# Side-chain chemistry of a minibinder against an Actinomycetes protein

An exposed β-strand offers backbone hydrogen bonds, but a partner must also suit the oily and charged side chains around it. This was the problem posed by the target, an unannotated protein (possibly a single domain) from an Actinomycetes bacterium. All structures were modelled, and effects on binding were predicted from those models rather than measured.

Target sequence: MGLSPAAEIVEIERVRTLDGLPTAVQTLCFPARLVPGLERVGLEDVSLYELLYSTYEIKPARCDYTLQAERAEILVAQHLEIDEGAPVLVGRERTVDGDERVICVGRIVHRGDAYRFTASLYRF

Starting minibinder: MRFRLTEGDLEINLKVPDDITEDEAIALVTLVAIDFFFDRHGGGYSDEPELEINIFQRGRNYTIIIERVDTGDESVWKAVLLPPN

The 85-residue binder paired its second strand with target residues A61 to L67 and laid its first helix alongside. Every mutation was made in the binder, on the best design so far.

## I12->A, P17->H and L82->K

Predicted binding was much weaker, and no reliable complex emerged. Binder I12 and P17 had only grazed the target, whereas L82 had rested on target F124. Placing a charge at that hydrophobic contact may have hurt, but the three mutations could not be separated.

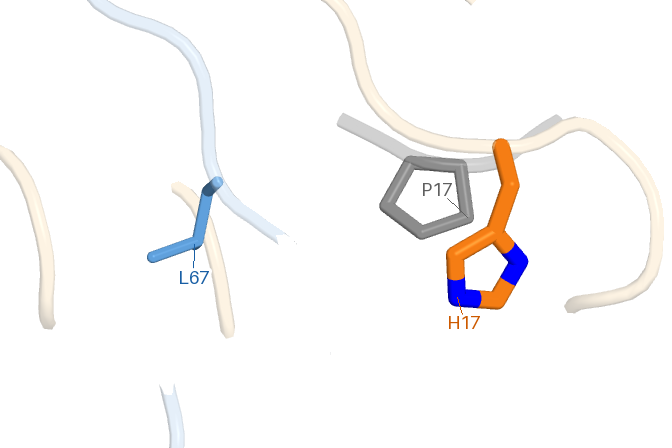
P17->H near target L67, with the old side chain gray, the new one orange and target residues blue. In every panel, a dashed line is a polar contact in that particular model; the text follows the consensus of the predictions, so the two can differ.

## D9->W, R40->M and P83->I

Together these were predicted to weaken binding. Binder D9 had formed a salt bridge with target K59, while R40 and P83 had lain against target Y49 and F124. Two charges were removed, and the mutant's placement became uncertain.

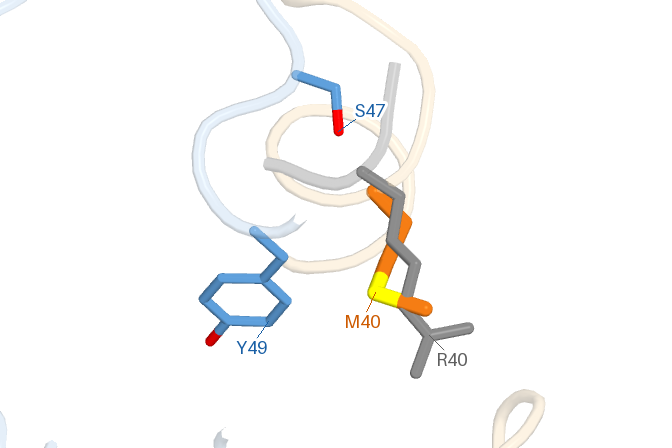
R40->M beside target S47 and Y49.

## R40->I

This mutation alone was predicted to be damaging. The helical arginine had packed against target Y49 and hydrogen-bonded through its backbone to target S47. Isoleucine gave no dependable pose, perhaps because a short, branched, uncharged side chain could not replace arginine's reach.

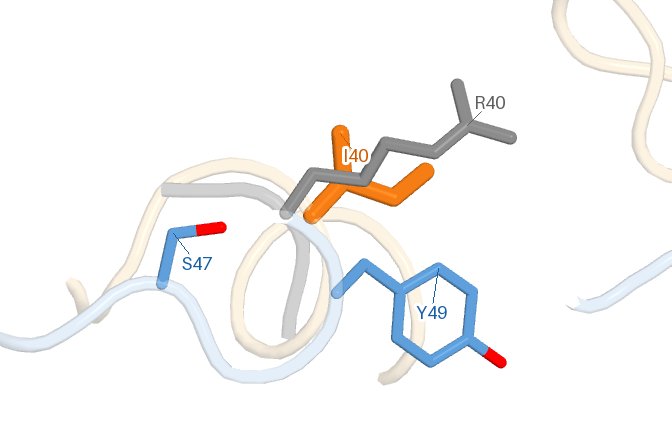
R40->I with target S47 and Y49.

## K78->R

Predicted binding was probably weaker. Binder K78, on the fifth strand, had only brushed target T118, and arginine preserved its charge, so the contacts did not explain why the pose became uncertain.

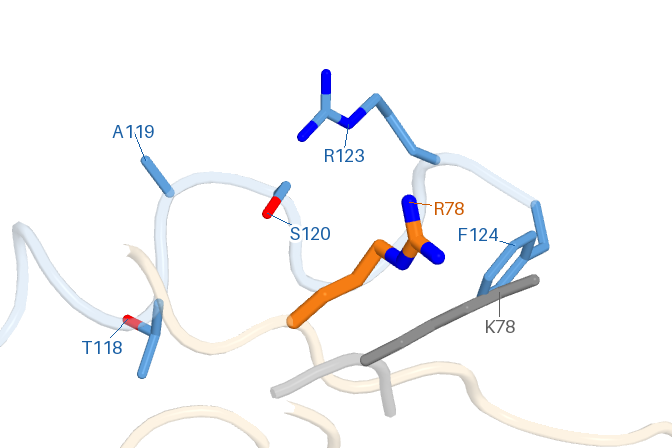
K78->R near target T118, A119 and S120.

## K15->V, D23->E and R40->L

The combination was predicted to weaken binding greatly, and yielded no convincing complex. Binder K15 had paired with target Y65 and L67 through backbone atoms that valine also has, and D23 had lacked a steady partner. Losing R40 was a plausible contributor, given the isoleucine result.

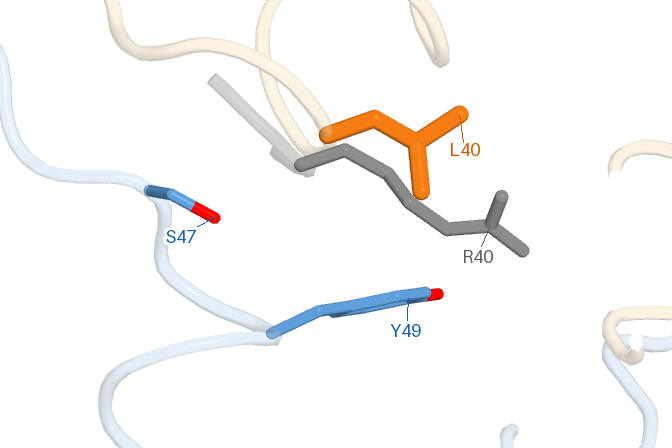
R40->L next to target S47 and Y49.

## I34->L

Despite its conservative chemistry, this mutation was predicted to be damaging. Binder I34 had packed from the helix onto target F117. Leucine branches differently and may have fitted the ring less well, although no trustworthy pose was available to show this.

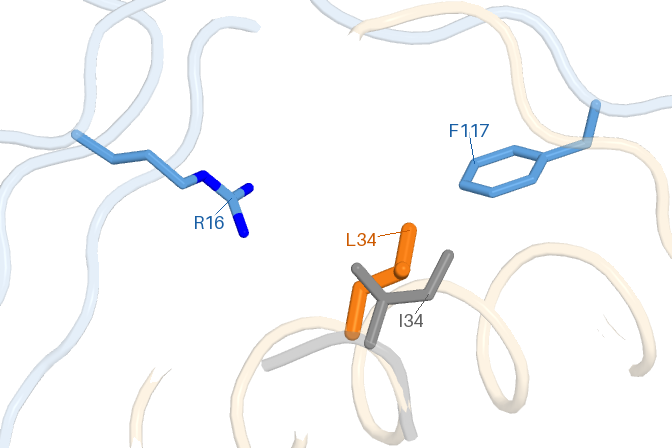
I34->L with target R16 and F117.

## K78->H

Histidine was predicted to be tolerated, leaving binding about the same. It hydrogen-bonded to target T118, which lysine had scarcely reached. Binder R68 and E74 gained salt bridges to target D19 and R116, but binder D70 approached the like charge of D19. The starting design remained the best so far.

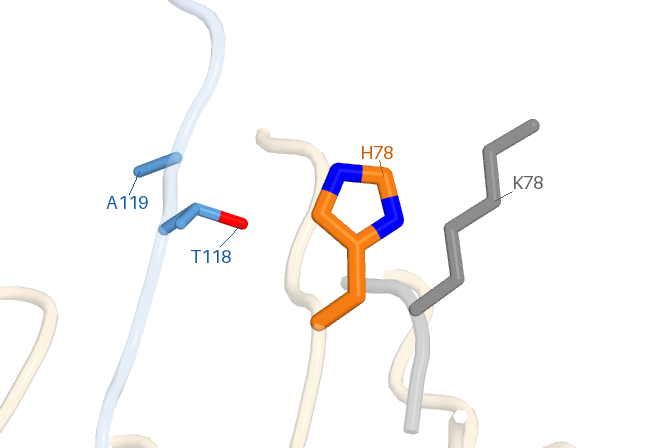
K78->H beside target T118 and A119.

## E11->M

Predicted binding was much weaker. Binder E11 had made backbone hydrogen bonds to target A61 and C63 while lying against target R62. Methionine could not be modelled in a settled complex, possibly because an acid better suited the neighbouring arginine.

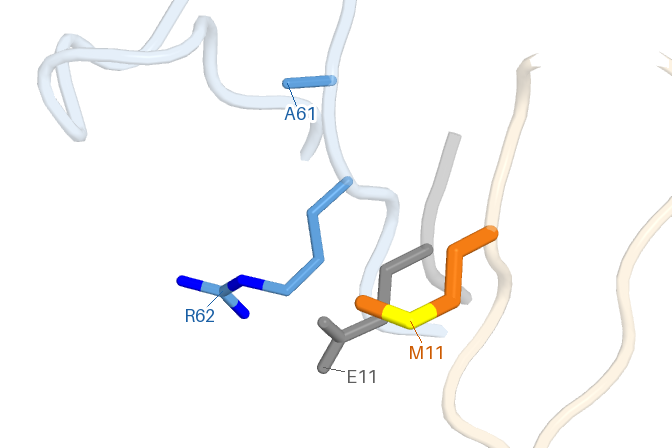
E11->M near target A61 and R62.

## L14->Y, L31->Q and F38->Y

Predicted binding was much stronger, and all three mutations were carried forward. Binder Y14 packed on target Y65, as leucine had. On the helix, Q31 kept contact with target Y115 and F117 but not H110, and Y38 still only skimmed target R16.

The pose shifted, bringing binder I12 onto target C63 and binder L28 onto target L89, although binder R40 neared the like charge of target R14. The gain may have come from this reseating, and no single mutation could be credited.

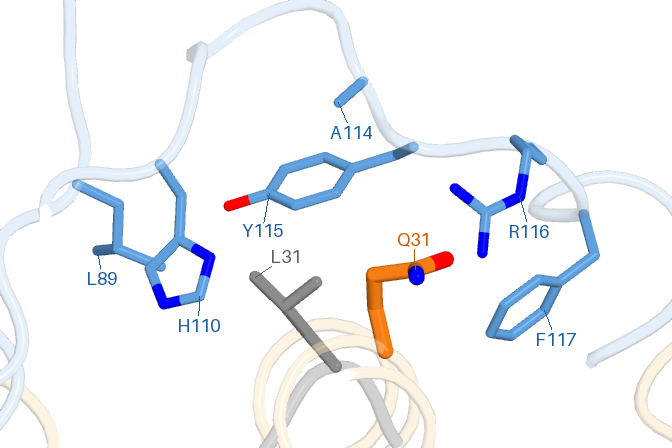
L31->Q among target L89, H110, Y115 and F117.

## D9->W, D39->Y and G42->M

These larger residues were predicted to be severely damaging, and no clear pose was found. Binder D39 had formed a salt bridge with target R14 and a hydrogen bond with target Q26, while G42 had sat at the fringe of target S47. Removing both this bridge and that of binder D9 to target K59 offered a likely explanation.

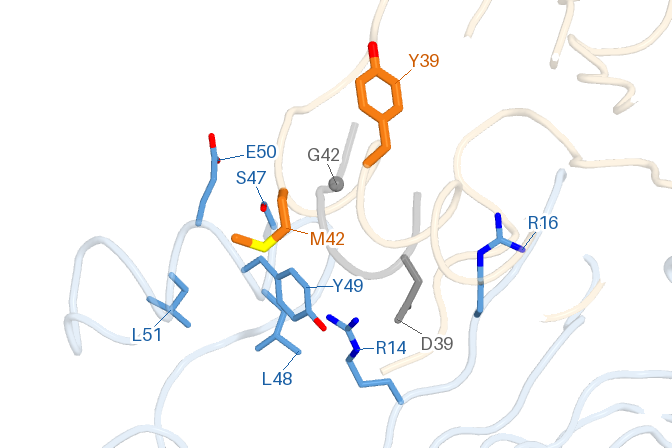
D39->Y and G42->M, laid onto the earlier pose, near target R14, R16, S47 and Y49.

## D9->N and E11->S

Removing these two acids was predicted to weaken binding. Binder S11 preserved the backbone pairing with target A61 and C63, but N9 lost the salt bridge to target K59. Binder D35 also lost its bridge to target R16, while binder R40 gained contact with target L48. Strand pairing alone apparently could not make up for the missing charge pairs.

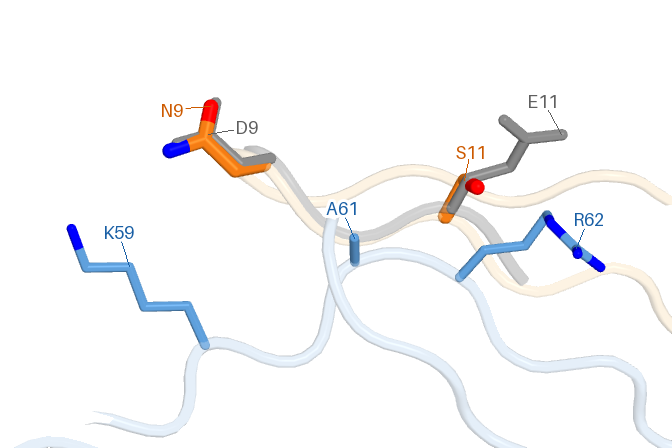
D9->N and E11->S along target K59, A61 and R62.

## D9->A, I12->A and R40->D

Predicted binding fell sharply, with no credible complex. Binder R40 had by now acquired a salt bridge to target E93, which aspartate would be expected to repel. The alanines also removed the acid facing target K59 and trimmed the side chain on target C63, so any of the three could have contributed.

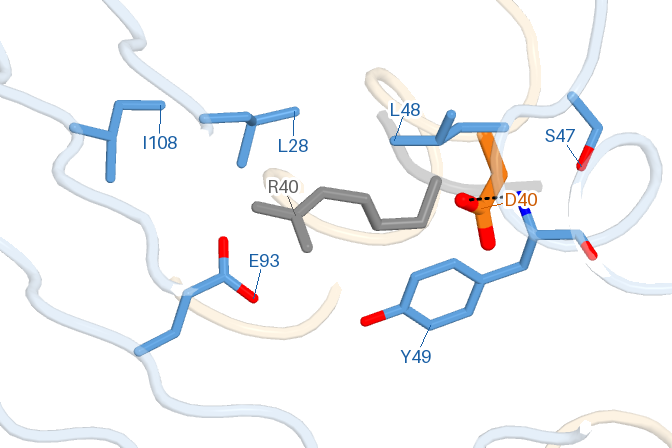
R40->D among target S47, L48, Y49 and E93.

## D39->E

Lengthening this acid was predicted to be advantageous, and the mutant became the best design so far. Glutamate retained the salt bridge to target R14 and the hydrogen bond to target Q26. It also packed on target L48 and Y49 and made backbone hydrogen bonds with target S47 to Y49. The extra methylene plausibly let one residue serve both sites.

As the pose moved, binder Y14 reached target T66 and L67, and binder D23 bridged to target R123. Binder Q31 left target Y115 and F117, and binder K15 lost its backbone bond to target L67.

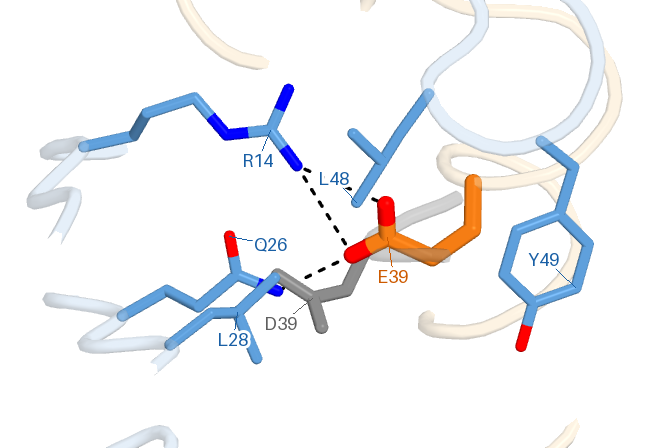
D39->E, with the old binder laid onto the new pose, near target R14, Q26, L48 and Y49.

## Q31->L and D47->N

This pair was predicted to weaken binding substantially. Binder Q31 had lain against target H110. Binder D47, in a loop, had hydrogen-bonded to the backbone of target D19 despite their like charges. Asparagine should have eased that repulsion, yet the pose became unreliable, and neither mutation could be singled out.

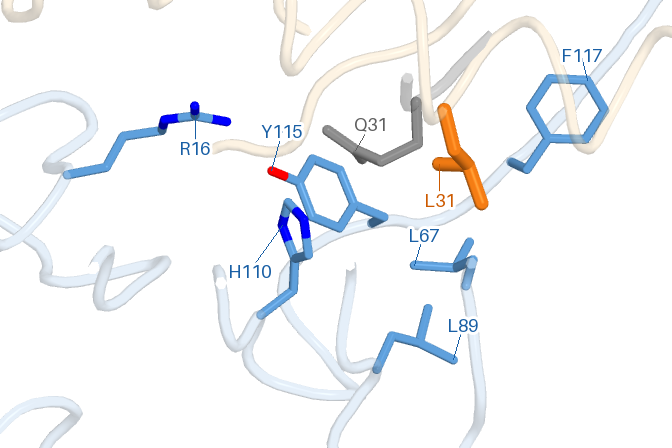
Q31->L near target H110, Y115 and F117.

## D23->Q, E39->K and G42->Y

Predicted binding was again much weaker, without a well-defined complex. Glutamine removed the charge facing target R123, lysine put a positive charge where target R14 had met an acid, and tyrosine added bulk beside target D45 to S47. Repulsion from R14 was a plausible but unisolated cause.

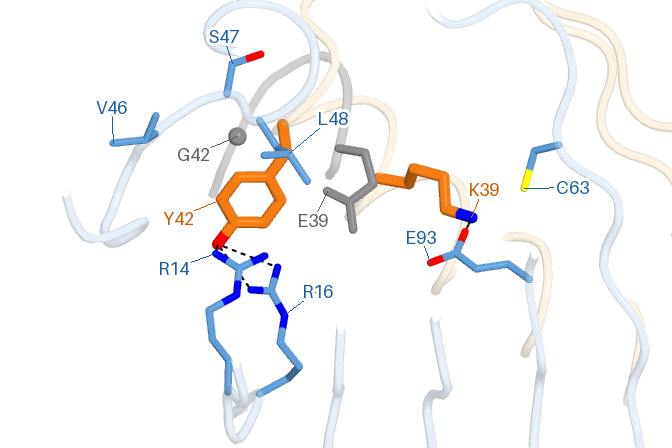
E39->K and G42->Y near target R14, R16, V46 and S47.

## Y14->L

Restoring leucine was predicted to be strongly damaging. It kept contact with target Y65 and L67 but not T66, and the pose shifted. Binder K15 regained its backbone bond to target L67, among other gains, but binder L28, Q31 and I34 lost their packing on target L67, H110 and F117, respectively. The cost seemed to lie in the loosened helix.

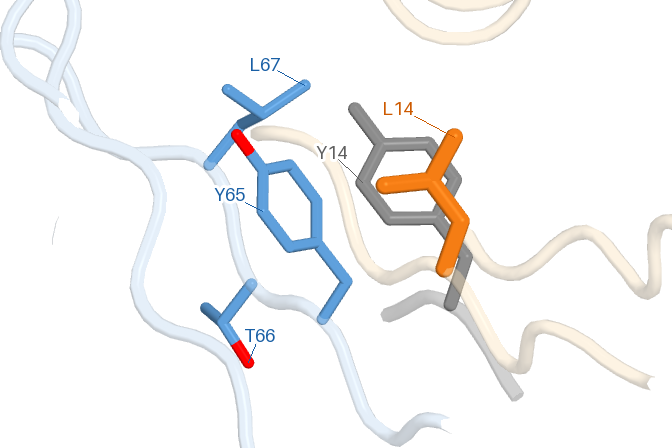
Y14->L against target Y65, T66 and L67.

## Y14->L and F56->Y

This pair was predicted to strengthen binding greatly, and both mutations were kept. Binder L14 packed only on target Y65, while Y56, on the third strand, lay against target Y122 and F124 just as phenylalanine had. Binder K15 recovered its backbone bond to target L67, while binder F36 and Y45 lost packing on target C63 and Q26.

Only a hydroxyl distinguished this mutant from the previous one, so F56->Y made the difference when position 14 was leucine. It was never tested with Y14, and the contacts did not explain so large an effect.

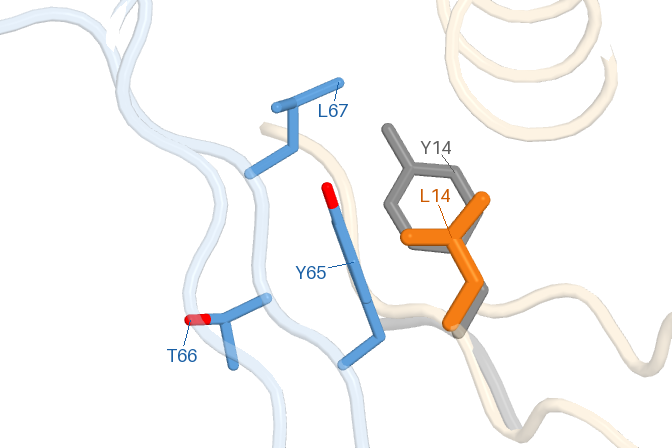
Y14->L, in the double mutant, beside target Y65, T66 and L67.

## What the target favored

That double mutant was the best design overall, with a confidently modelled interface and much stronger predicted binding than the start. Its net mutations were L31->Q, F38->Y, D39->E and F56->Y.

Final sequence: MRFRLTEGDLEINLKVPDDITEDEAIALVTQVAIDFFYERHGGGYSDEPELEINIYQRGRNYTIIIERVDTGDESVWKAVLLPPN

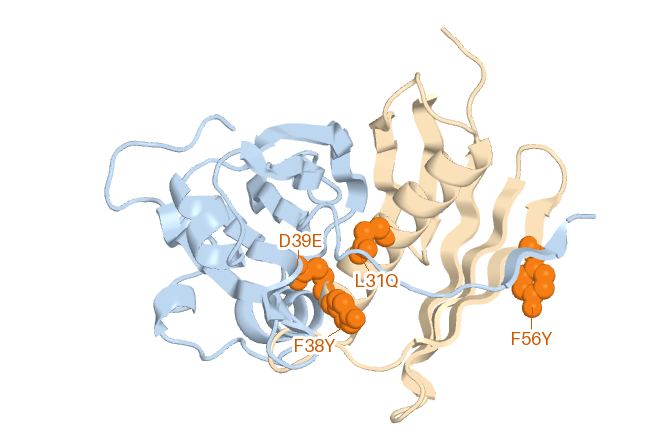
The final complex, with the target pale blue, the binder pale orange and side chains that differ from the start as orange spheres.

The predictions favored a binder that paired with two target strands: binder residues 11 to 15 with target A61 to L67, and binder residues 53 to 57 with target S120 to F124. Hydrophobic side chains accompanied this pairing, with binder I12 and L14 on target Y65, binder L28 on target L67 and L89, and binder Y56 on target Y122 and F124. Isoleucine was preferred to leucine at binder position 34, against target F117, whereas the preference at position 14 depended on context.

Binder acids answered the target's basic residues: D9 met K59, D23 met R123, D35 met R16 and E39 met R14. The clearest evidence was for glutamate over aspartate at position 39. Binder Q31 and Y38 lay against target H110 and R16, respectively, but were favored only as part of a group.

The predictions argued against replacing binder E11 with methionine or R40 with isoleucine. Mutants that removed the acid at 9 or 39, shortened I12 or enlarged G42 also fared worse, though always with other mutations present.